The binder covers a surface of a CENP-V/GFA domain-containing protein made largely of loops, with a few strands and short helices. Hydrophobic and aromatic side chains are mixed there with exposed backbone groups and several glutamates.

Target sequence: MSAGELPWQGGCRCGQVRIKVSAQPLLTMACHCTGCQRMTGSAFSLSVAIPSEGFEVTRGEPVIGGLHGATRHYFCPHCMSWMFTRPEGMDWFVNLRATMLDDPSWCRPFIETWTSEKLPWVSTSAVHSYAALPPLESYEQLLADYARHSEED

The starting design is an 81-residue helical minibinder: NKKIKELKQKLYEKLEKIANKDIGDMFVMGYIISVARALKKGDKKKIKKYLKILEKEKKESPNNEDFEEAIEFLKKIIKLI

Computed backbone of the complex, before any changes:
Amino acid sequence: MSAGELPWQGGCRCGQVRIKVSAQPLLTMACHCTGCQRMTGSAFSLSVAIPSEGFEVTRGEPVIGGLHGATRHYFCPHCMSWMFTRPEGMDWFVNLRATMLDDPSWCRPFIETWTSEKLPWVSTSAVHSYAALPPLESYEQLLADYARHSEED
Amino acid sequence: NKKIKELKQKLYEKLEKIANKDIGDMFVMGYIISVARALKKGDKKKIKKYLKILEKEKKESPNNEDFEEAIEFLKKIIKLI
Repeated sequence: MSAGELPWQGGCRCGQVRIKVSAQPLLTMACHCTGCQRMTGSAFSLSVAIPSEGFEVTRGEPVIGGLHGATRHYFCPHCMSWMFTRPEGMDWFVNLRATMLDDPSWCRPFIETWTSEKLPWVSTSAVHSYAALPPLESYEQLLADYARHSEED
Repeated sequence: NKKIKELKQKLYEKLEKIANKDIGDMFVMGYIISVARALKKGDKKKIKKYLKILEKEKKESPNNEDFEEAIEFLKKIIKLI
């Protein structure tokens, strides 16, 4: 499924917080860890890493909530949609919850993580599966591979 | 440097342990990519900035030995560069 032309729009469940994506994604990911299951109330968290220069909040004022610290998870203050994450000190990307996009149909996970904690009946179309996180040395290649893979889709 | 490579791997192993309990996957993935890029460029100022960020995270999770060990590995890397 092709993503269509940039820019893309999205928002929370209630519409009070809106976002815009104007740069090609860096990676799509499904995280199966029990923390993500609890935070989403679902089998996994589906996310898209976006270059920071291509991400903006266009309406409303999301608030920091969720699990603490420098991770900085952002929510709509009215409907409590978990929308995106801006890790402190890592200004080069924002991690957007994929279903906040108005059209998330192209957001097949390229990687999936923490399959050791996956609900046993869940199956994804992820290209790469990891019991925990990817090997340290694979990250730059994964980003490069995703860029090529997304152009072919 | 072989010693730095070993310390980076040990740092990552500790960050992985805290990824699904105290901080999220994208923080850990982004953090280790950022550290690796800064080390490749020899950017000591950025490595020290990343140390301060990790120390800030530790304050939010007191008595977490994995945070302490991660901080110590990064401090050792700083001494070698």

All structures and effects on binding described here are computed estimates, not measurements. Substitutions are always in the binder, and each variant is compared with the reference, the best design so far, which is initially the starting design.

## Variant 1: positions 12 and 25

Changing Tyr12 to Phe in helix 1 and Asp25 to Val in helix 2 makes the binder stick less tightly in the prediction. Without its hydroxyl, residue 12 loses hydrogen bonds to target Tyr139 and the Pro134 backbone. Val25 packs against target Met29, Cys31, Thr113, Trp114 and Leu133, but cannot make the aspartate's hydrogen bonds to Thr113 and Trp114. Here the added packing apparently does not repay the polar losses.

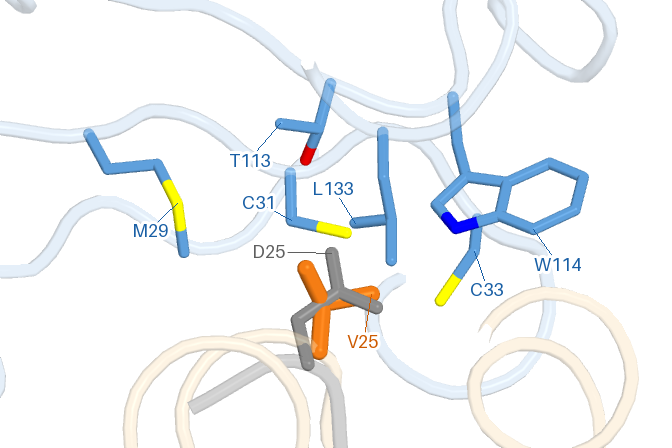
Asp25 to Val, with the old side chain in gray, the new one in orange, and target residues including Thr113, Trp114 and Leu133 in blue. In every panel, a dashed line is a polar contact in that particular model; a bond that most other predictions lack is treated as absent in the text.

## Variant 2: positions 31 and 32

Given Tyr31 to Trp and Ile32 to Lys, predicted binding drops sharply, and no reliable complex emerges. In the reference, these helix 2 residues rest on target Met90 and on Leu136 and Tyr139, respectively. A charge on that hydrophobic patch or the larger ring could be responsible.

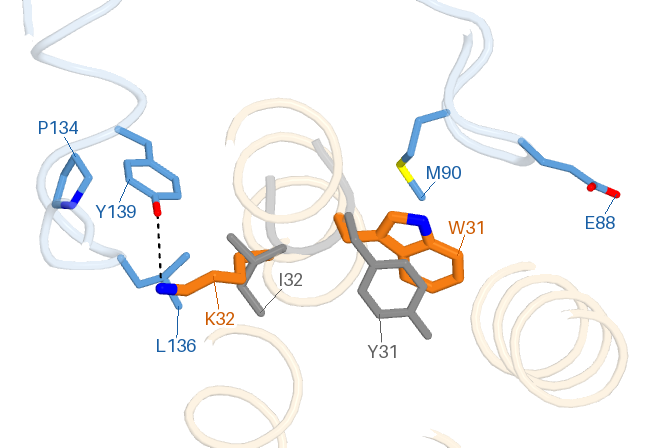
Ile32 to Lys and Tyr31 to Trp, with target Met90, Leu136 and Tyr139.

## Variant 3: positions 50 and 56

For Tyr50 to Phe with Lys56 to Ala, both in helix 3, the computed call is strongly unfavorable, and the binder's placement is uncertain. Tyr50 only grazes target Gly89, whereas Lys56 forms a salt bridge with target Glu88. Losing that charge pair is a plausible cause, though it is not tested alone.

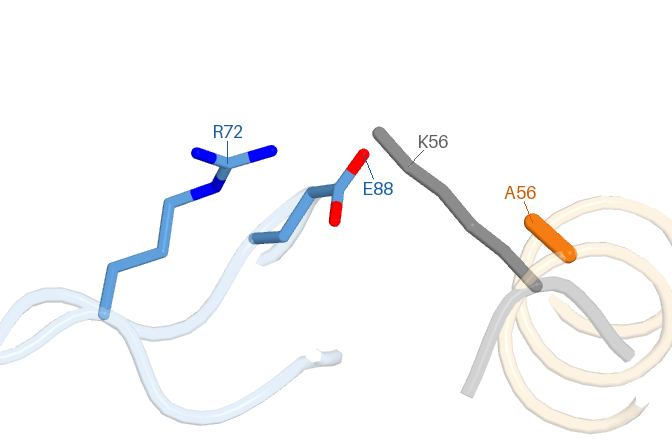
Lys56 to Ala, with target Arg72 and Glu88.

## Variant 4: positions 20 and 34

The Asn20 to Phe, Ser34 to Ile variant shows much poorer predicted binding, with no dependable pose. Asn20, in the loop after helix 1, hydrogen-bonds to target Glu117, and Ser34 in helix 2 to target Trp92. Both replacements are bulkier, and neither side chain can supply such a bond.

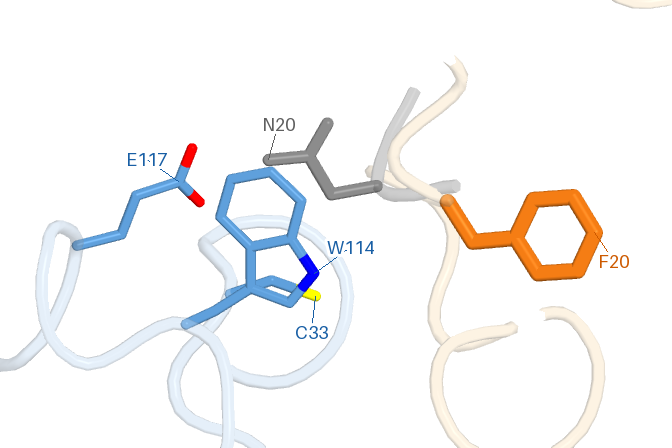
Asn20 to Phe, with target Cys33, Trp114 and Glu117.

## Variant 5: positions 29, 31 and 61

With Met29 to Gln, Tyr31 to Trp and Ser61 to Gly, the modelled interaction suffers badly. Gln29 hydrogen-bonds to target Tyr139 and the Pro134 backbone, and Trp31 to the target's Glu88 backbone; loop position 61 has no steady contact either way. However, the binder shifts, and its Tyr12 loses target Leu133 and Pro134. The new bonds may come at the expense of helix 1's seating.

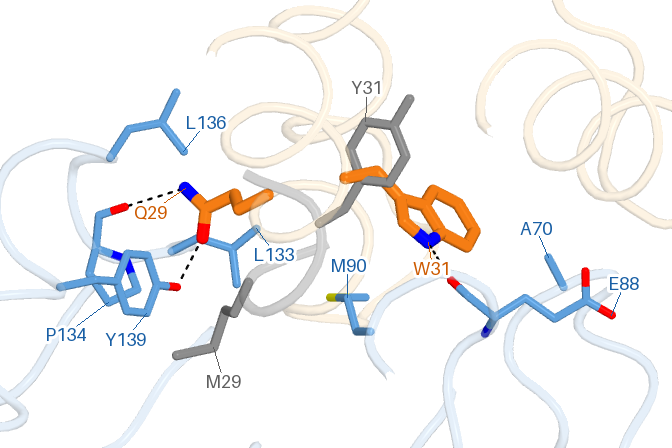
Met29 to Gln and Tyr31 to Trp, with target Glu88, Met90, Pro134 and Tyr139.

## Variant 6: positions 20, 27 and 31

A variant combining Asn20 to Met, Phe27 to Ile and Tyr31 to Leu is expected to associate far less readily than the reference. Leu31 still reaches target Met90, but Met20 loses the bond to target Glu117. Phe27 in helix 2 spans target Ala70, Thr71, Pro87 and Met90; Ile27 keeps only Pro87 of these, meeting Thr85 and Phe93 in a shifted pose. A branched side chain may fit this site less well than a flat ring.

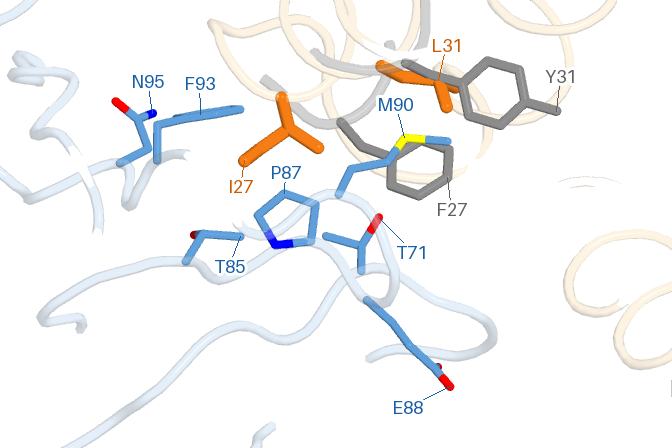
Phe27 to Ile and Tyr31 to Leu, with target Thr85, Pro87, Met90 and Phe93.

## Variant 7: positions 27, 56 and 57

Put simply, Phe27 to Met, Lys56 to Val and Glu57 to Met are predicted to loosen the binder's grip greatly. Met27 gains target Thr85 but loses Ala70 and Met90. Helix 3 gives up both its salt bridge to target Glu88 and Glu57's hydrogen bonds to the target backbone at Ala70 and Thr71, which nonpolar side chains cannot replace.

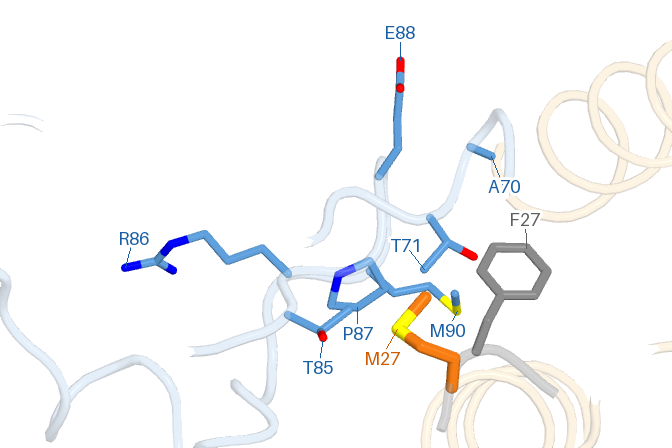
Phe27 to Met, with target Ala70, Thr71, Thr85, Pro87 and Met90.

## Variant 8: positions 21 and 32

Computed binding, given Lys21 to Arg and Ile32 to Phe, falls steeply. Local contacts do not explain this: loop residue 21 still brushes target Leu67, and Phe32 keeps target Leu136 and Tyr139. Binder Lys8 and Tyr12 do lose target Leu136 and Leu133, respectively, so the larger ring may crowd helix 1.

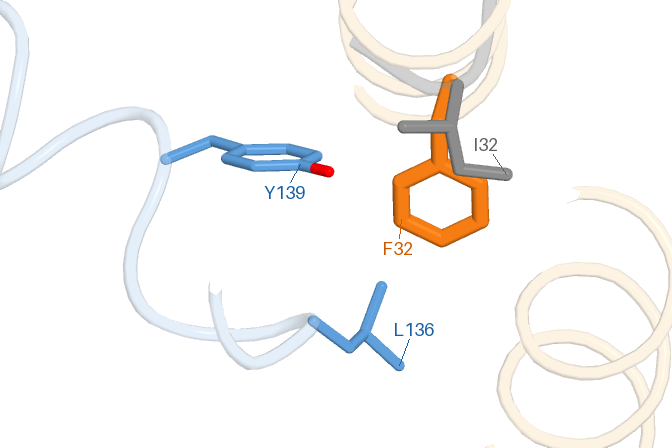
Ile32 to Phe, with target Leu136 and Tyr139.

## Variant 9: positions 16, 31 and 60

The prediction for Glu16 to Asp, Tyr31 to Phe and Glu60 to Thr is highly unfavorable. Glu16 in helix 1 lies against target Trp114, Ala132 and Leu133 and hydrogen-bonds to the Leu133 backbone; the shorter aspartate hardly reaches the surface. Thr60 in helix 3 likewise loses target His68 and Gly69, while Phe31 retains target Met90. Side-chain length seems to matter even when charge is preserved.

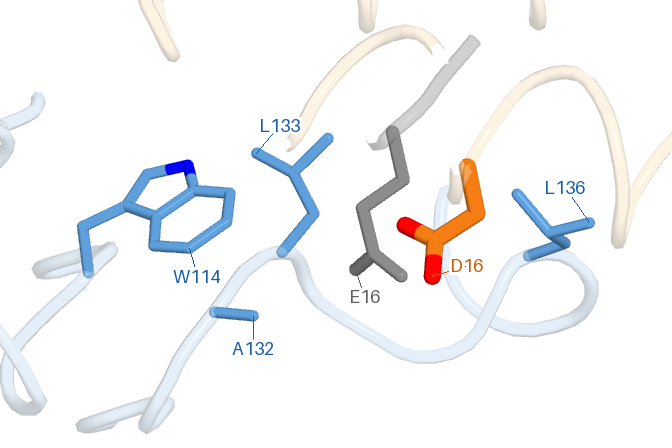
Glu16 to Asp, with target Trp114, Ala132, Leu133 and Leu136.

## Variant 10: positions 16, 22 and 34

The variant carrying Glu16 to Tyr, Asp22 to Glu and Ser34 to Pro shows poorer modelled binding. The pose shifts, with Tyr16 bonding to the target backbone at Pro134 and Leu136 while binder Tyr12 loses its Pro134 bond. Loop residue 22 loses its backbone hydrogen bond to target His68. Pro34 touches target Trp92 without the serine's hydrogen bond and may also strain helix 2.

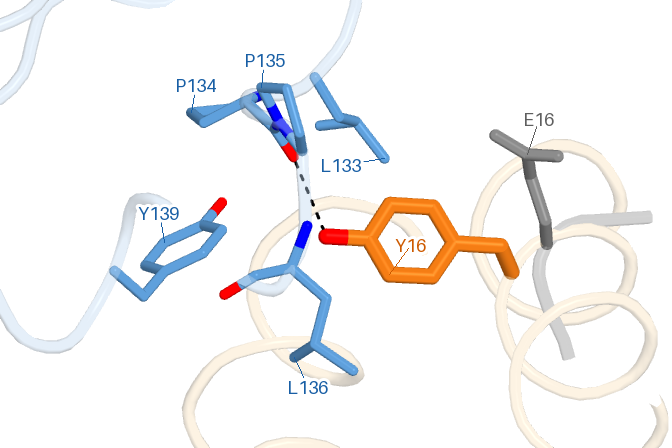
Glu16 to Tyr, with the old binder laid onto the new pose, beside target Leu133, Pro134 and Leu136.

## Variant 11: positions 26, 33 and 53

With Met26 to Gln, Ile33 to Pro and Ile53 to Glu, the predicted interaction suffers severely, leaving no trustworthy pose. In the reference, Met26 sits on target Met29, Phe93 and Asn95, Ile33 on target Trp92 and Tyr139, and Ile53 on target Gly89. Two nonpolar side chains become polar and a proline enters helix 2; any of these could be disruptive.

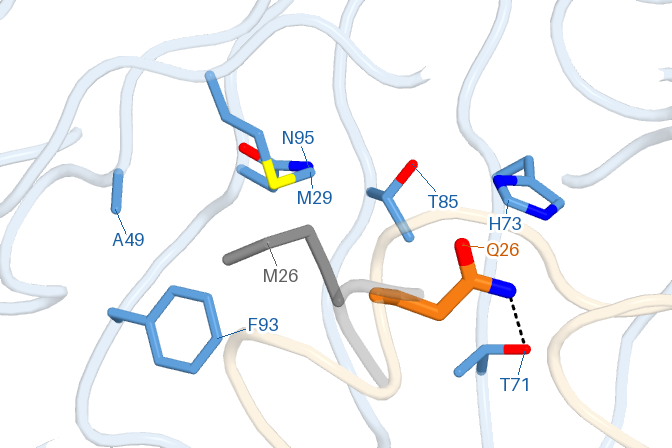
Met26 to Gln, with target Met29, Phe93 and Asn95.

## Variant 12: positions 12 and 19

The Tyr12 to Phe, Ala19 to Ser variant is expected to associate more readily, and it becomes the reference. Phe12 gives up the hydroxyl's bonds but keeps its packing on target Leu133, Leu136 and Tyr139. At the end of helix 1, where alanine scarcely touches the target, Ser19 hydrogen-bonds to target Trp114, while binder Asp25 loses its bond to that residue. Phe12 also appears in variant 1, so its companion substitution evidently matters.

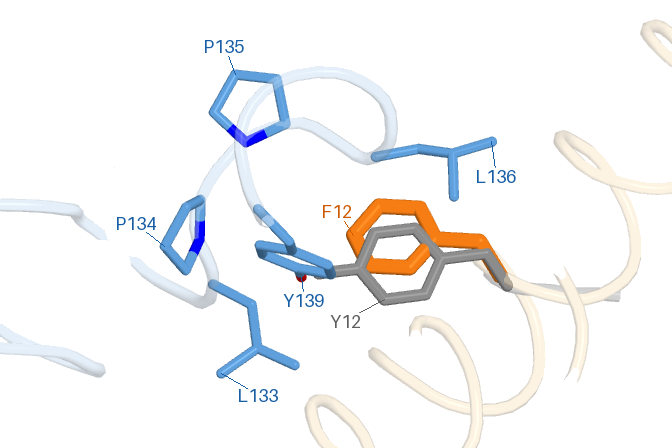
Tyr12 to Phe, with target Leu133, Pro134, Leu136 and Tyr139.

## Variant 13: positions 20, 26 and 37

Together, Asn20 to Ser, Met26 to Arg and Arg37 to Ser make the binder stick far less tightly in the model. Ser20 keeps only target Trp114. Arg26 bonds to target Thr113 and the Ala30 backbone but leaves Phe93, and its charge may be costly in this partly hydrophobic site. Ser37 drops the salt bridge to target Glu140, although binder Lys40 takes it up. Binder Phe12 also loses target Leu133 and Tyr139.

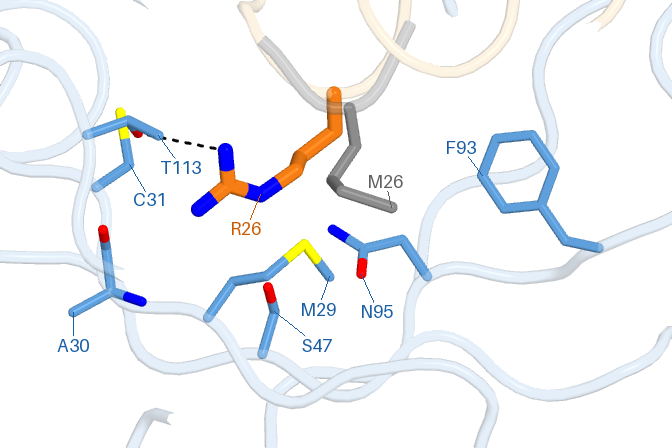
Met26 to Arg, with target Met29, Ala30, Phe93 and Thr113.

## Variant 14: positions 8, 25 and 26

Predicted binding, given Lys8 to Met, Asp25 to Val and Met26 to Ala, rises, and all three are carried forward. Met8 in helix 1 offers target Leu136 an uncharged partner. Val25 keeps the packing on target Met29, Cys31 and Leu133 while losing the Thr113 bond, and Ala26 touches only target Asn95. Unlike in variant 1, valine here removes no bond to target Trp114, which may make it affordable. The individual contributions remain unresolved.

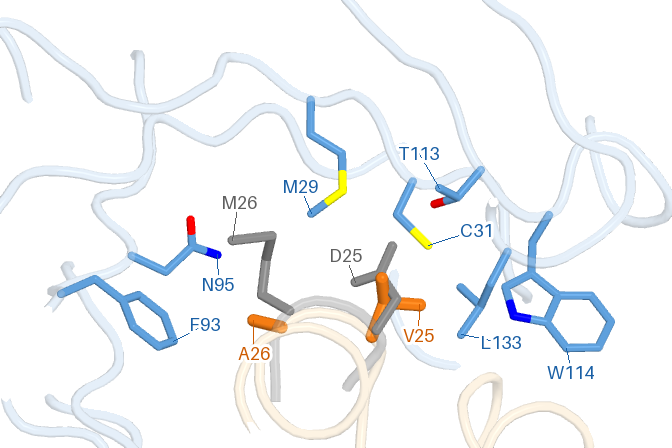
Asp25 to Val and Met26 to Ala, with target Met29, Cys31, Asn95 and Leu133.

## Variant 15: positions 20 and 63

For Asn20 to Ser with Asn63 to Tyr, the computed call is roughly neutral, so the reference stands. Ser20 preserves the hydrogen bonds to target Glu117 and the Gly35 backbone, along with packing on Cys33 and Trp114. Loop position 63 has no steady target contact in either form. Serine can evidently serve at position 20, suggesting that variant 13's decline involves its other substitutions.

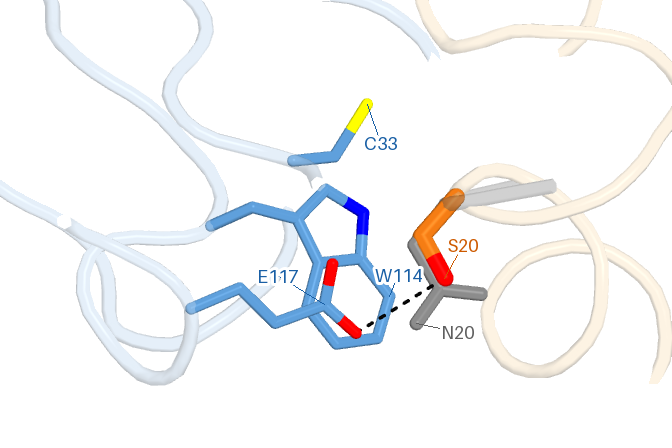
Asn20 to Ser, with target Cys33, Trp114 and Glu117.

## Variant 16: positions 12 and 25

The Phe12 to Tyr, Val25 to Asp variant shows poorer predicted binding. Hydrogen bonds to target Tyr139, Thr113 and the Pro134 backbone return, but binder Met8 and Gln9 lose target Leu136. This reverses variant 1, yet both directions are unfavorable, so the preferred pair appears to depend on the changes at binder positions 8, 19 and 26.

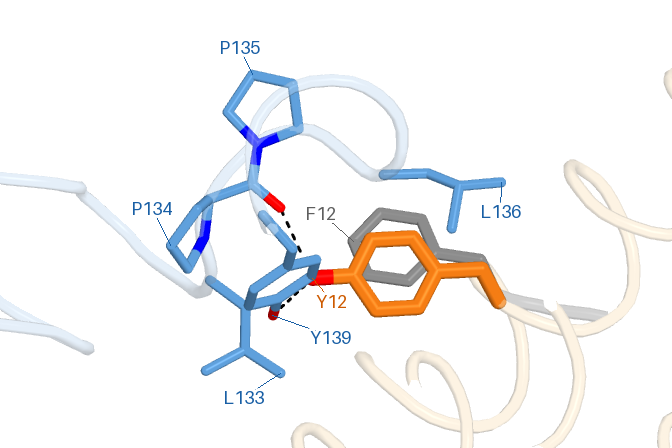
Phe12 to Tyr, with target Leu133, Pro134, Leu136 and Tyr139.

## Variant 17: positions 27, 33 and 57

With Phe27 to Tyr, Ile33 to Pro and Glu57 to Pro, the modelled interaction suffers greatly, and no arrangement is predicted with confidence. The prolines may distort helices 2 and 3, and Pro57 cannot reproduce the glutamate's bonds to target Ala70 and Thr71. The effect of the added hydroxyl at position 27 cannot be separated from theirs.

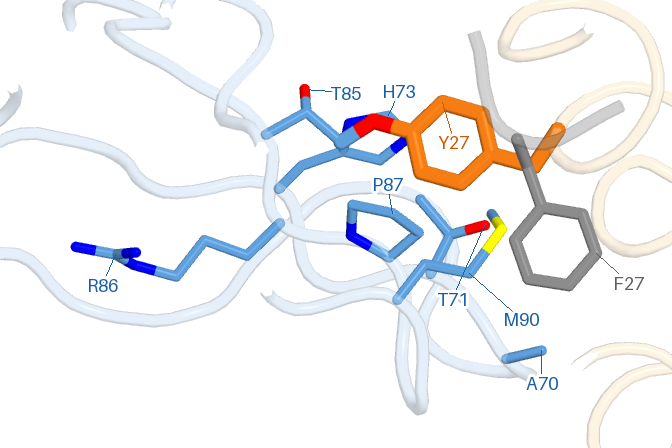
Phe27 to Tyr, with target Ala70, Thr71, Pro87 and Met90.

## The resulting design

Variant 14 is the best overall, with a confidently modelled interface and better predicted binding than the start. It carries Lys8 to Met, Tyr12 to Phe, Ala19 to Ser, Asp25 to Val and Met26 to Ala.

Final sequence: NKKIKELMQKLFEKLEKISNKDIGVAFVMGYIISVARALKKGDKKKIKKYLKILEKEKKESPNNEDFEEAIEFLKKIIKLI

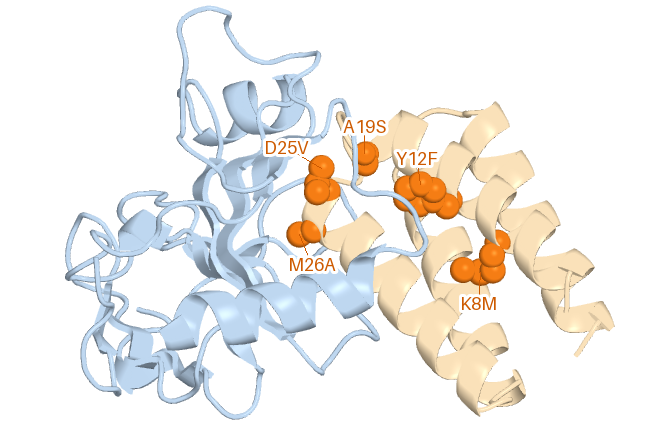
The final complex, with the target in pale blue, the binder in pale orange, and side chains that differ from the start as orange spheres.

## What the predictions favor

The predictions favor hydrophobic coverage of target Leu133, Leu136 and Tyr139 by binder Met8, Phe12, Val28, Met29 and Ile32. Binder Ile33 extends this to target Trp92, while Phe27 and Tyr31 cover the patch around target Met90. Small nonpolar side chains suit binder positions 25 and 26 when accompanied by Met8, Phe12 and Ser19.

Around this packing, they favor polar groups with the right reach: binder Glu16 and Glu57 for the target backbone, Ser19 and Ser34 for target Trp114 and Trp92, and Asn or Ser at position 20 for target Glu117. Binder Arg37 and Lys56 pair with target Glu140 and Glu88.

Because substitutions come in groups, the warnings are inferences. The predictions argue against helical prolines, charges at binder positions 26 and 32, extra bulk at 20 and 32, shortening Glu16, and trading new hydrogen bonds for helix 1's packing on the target.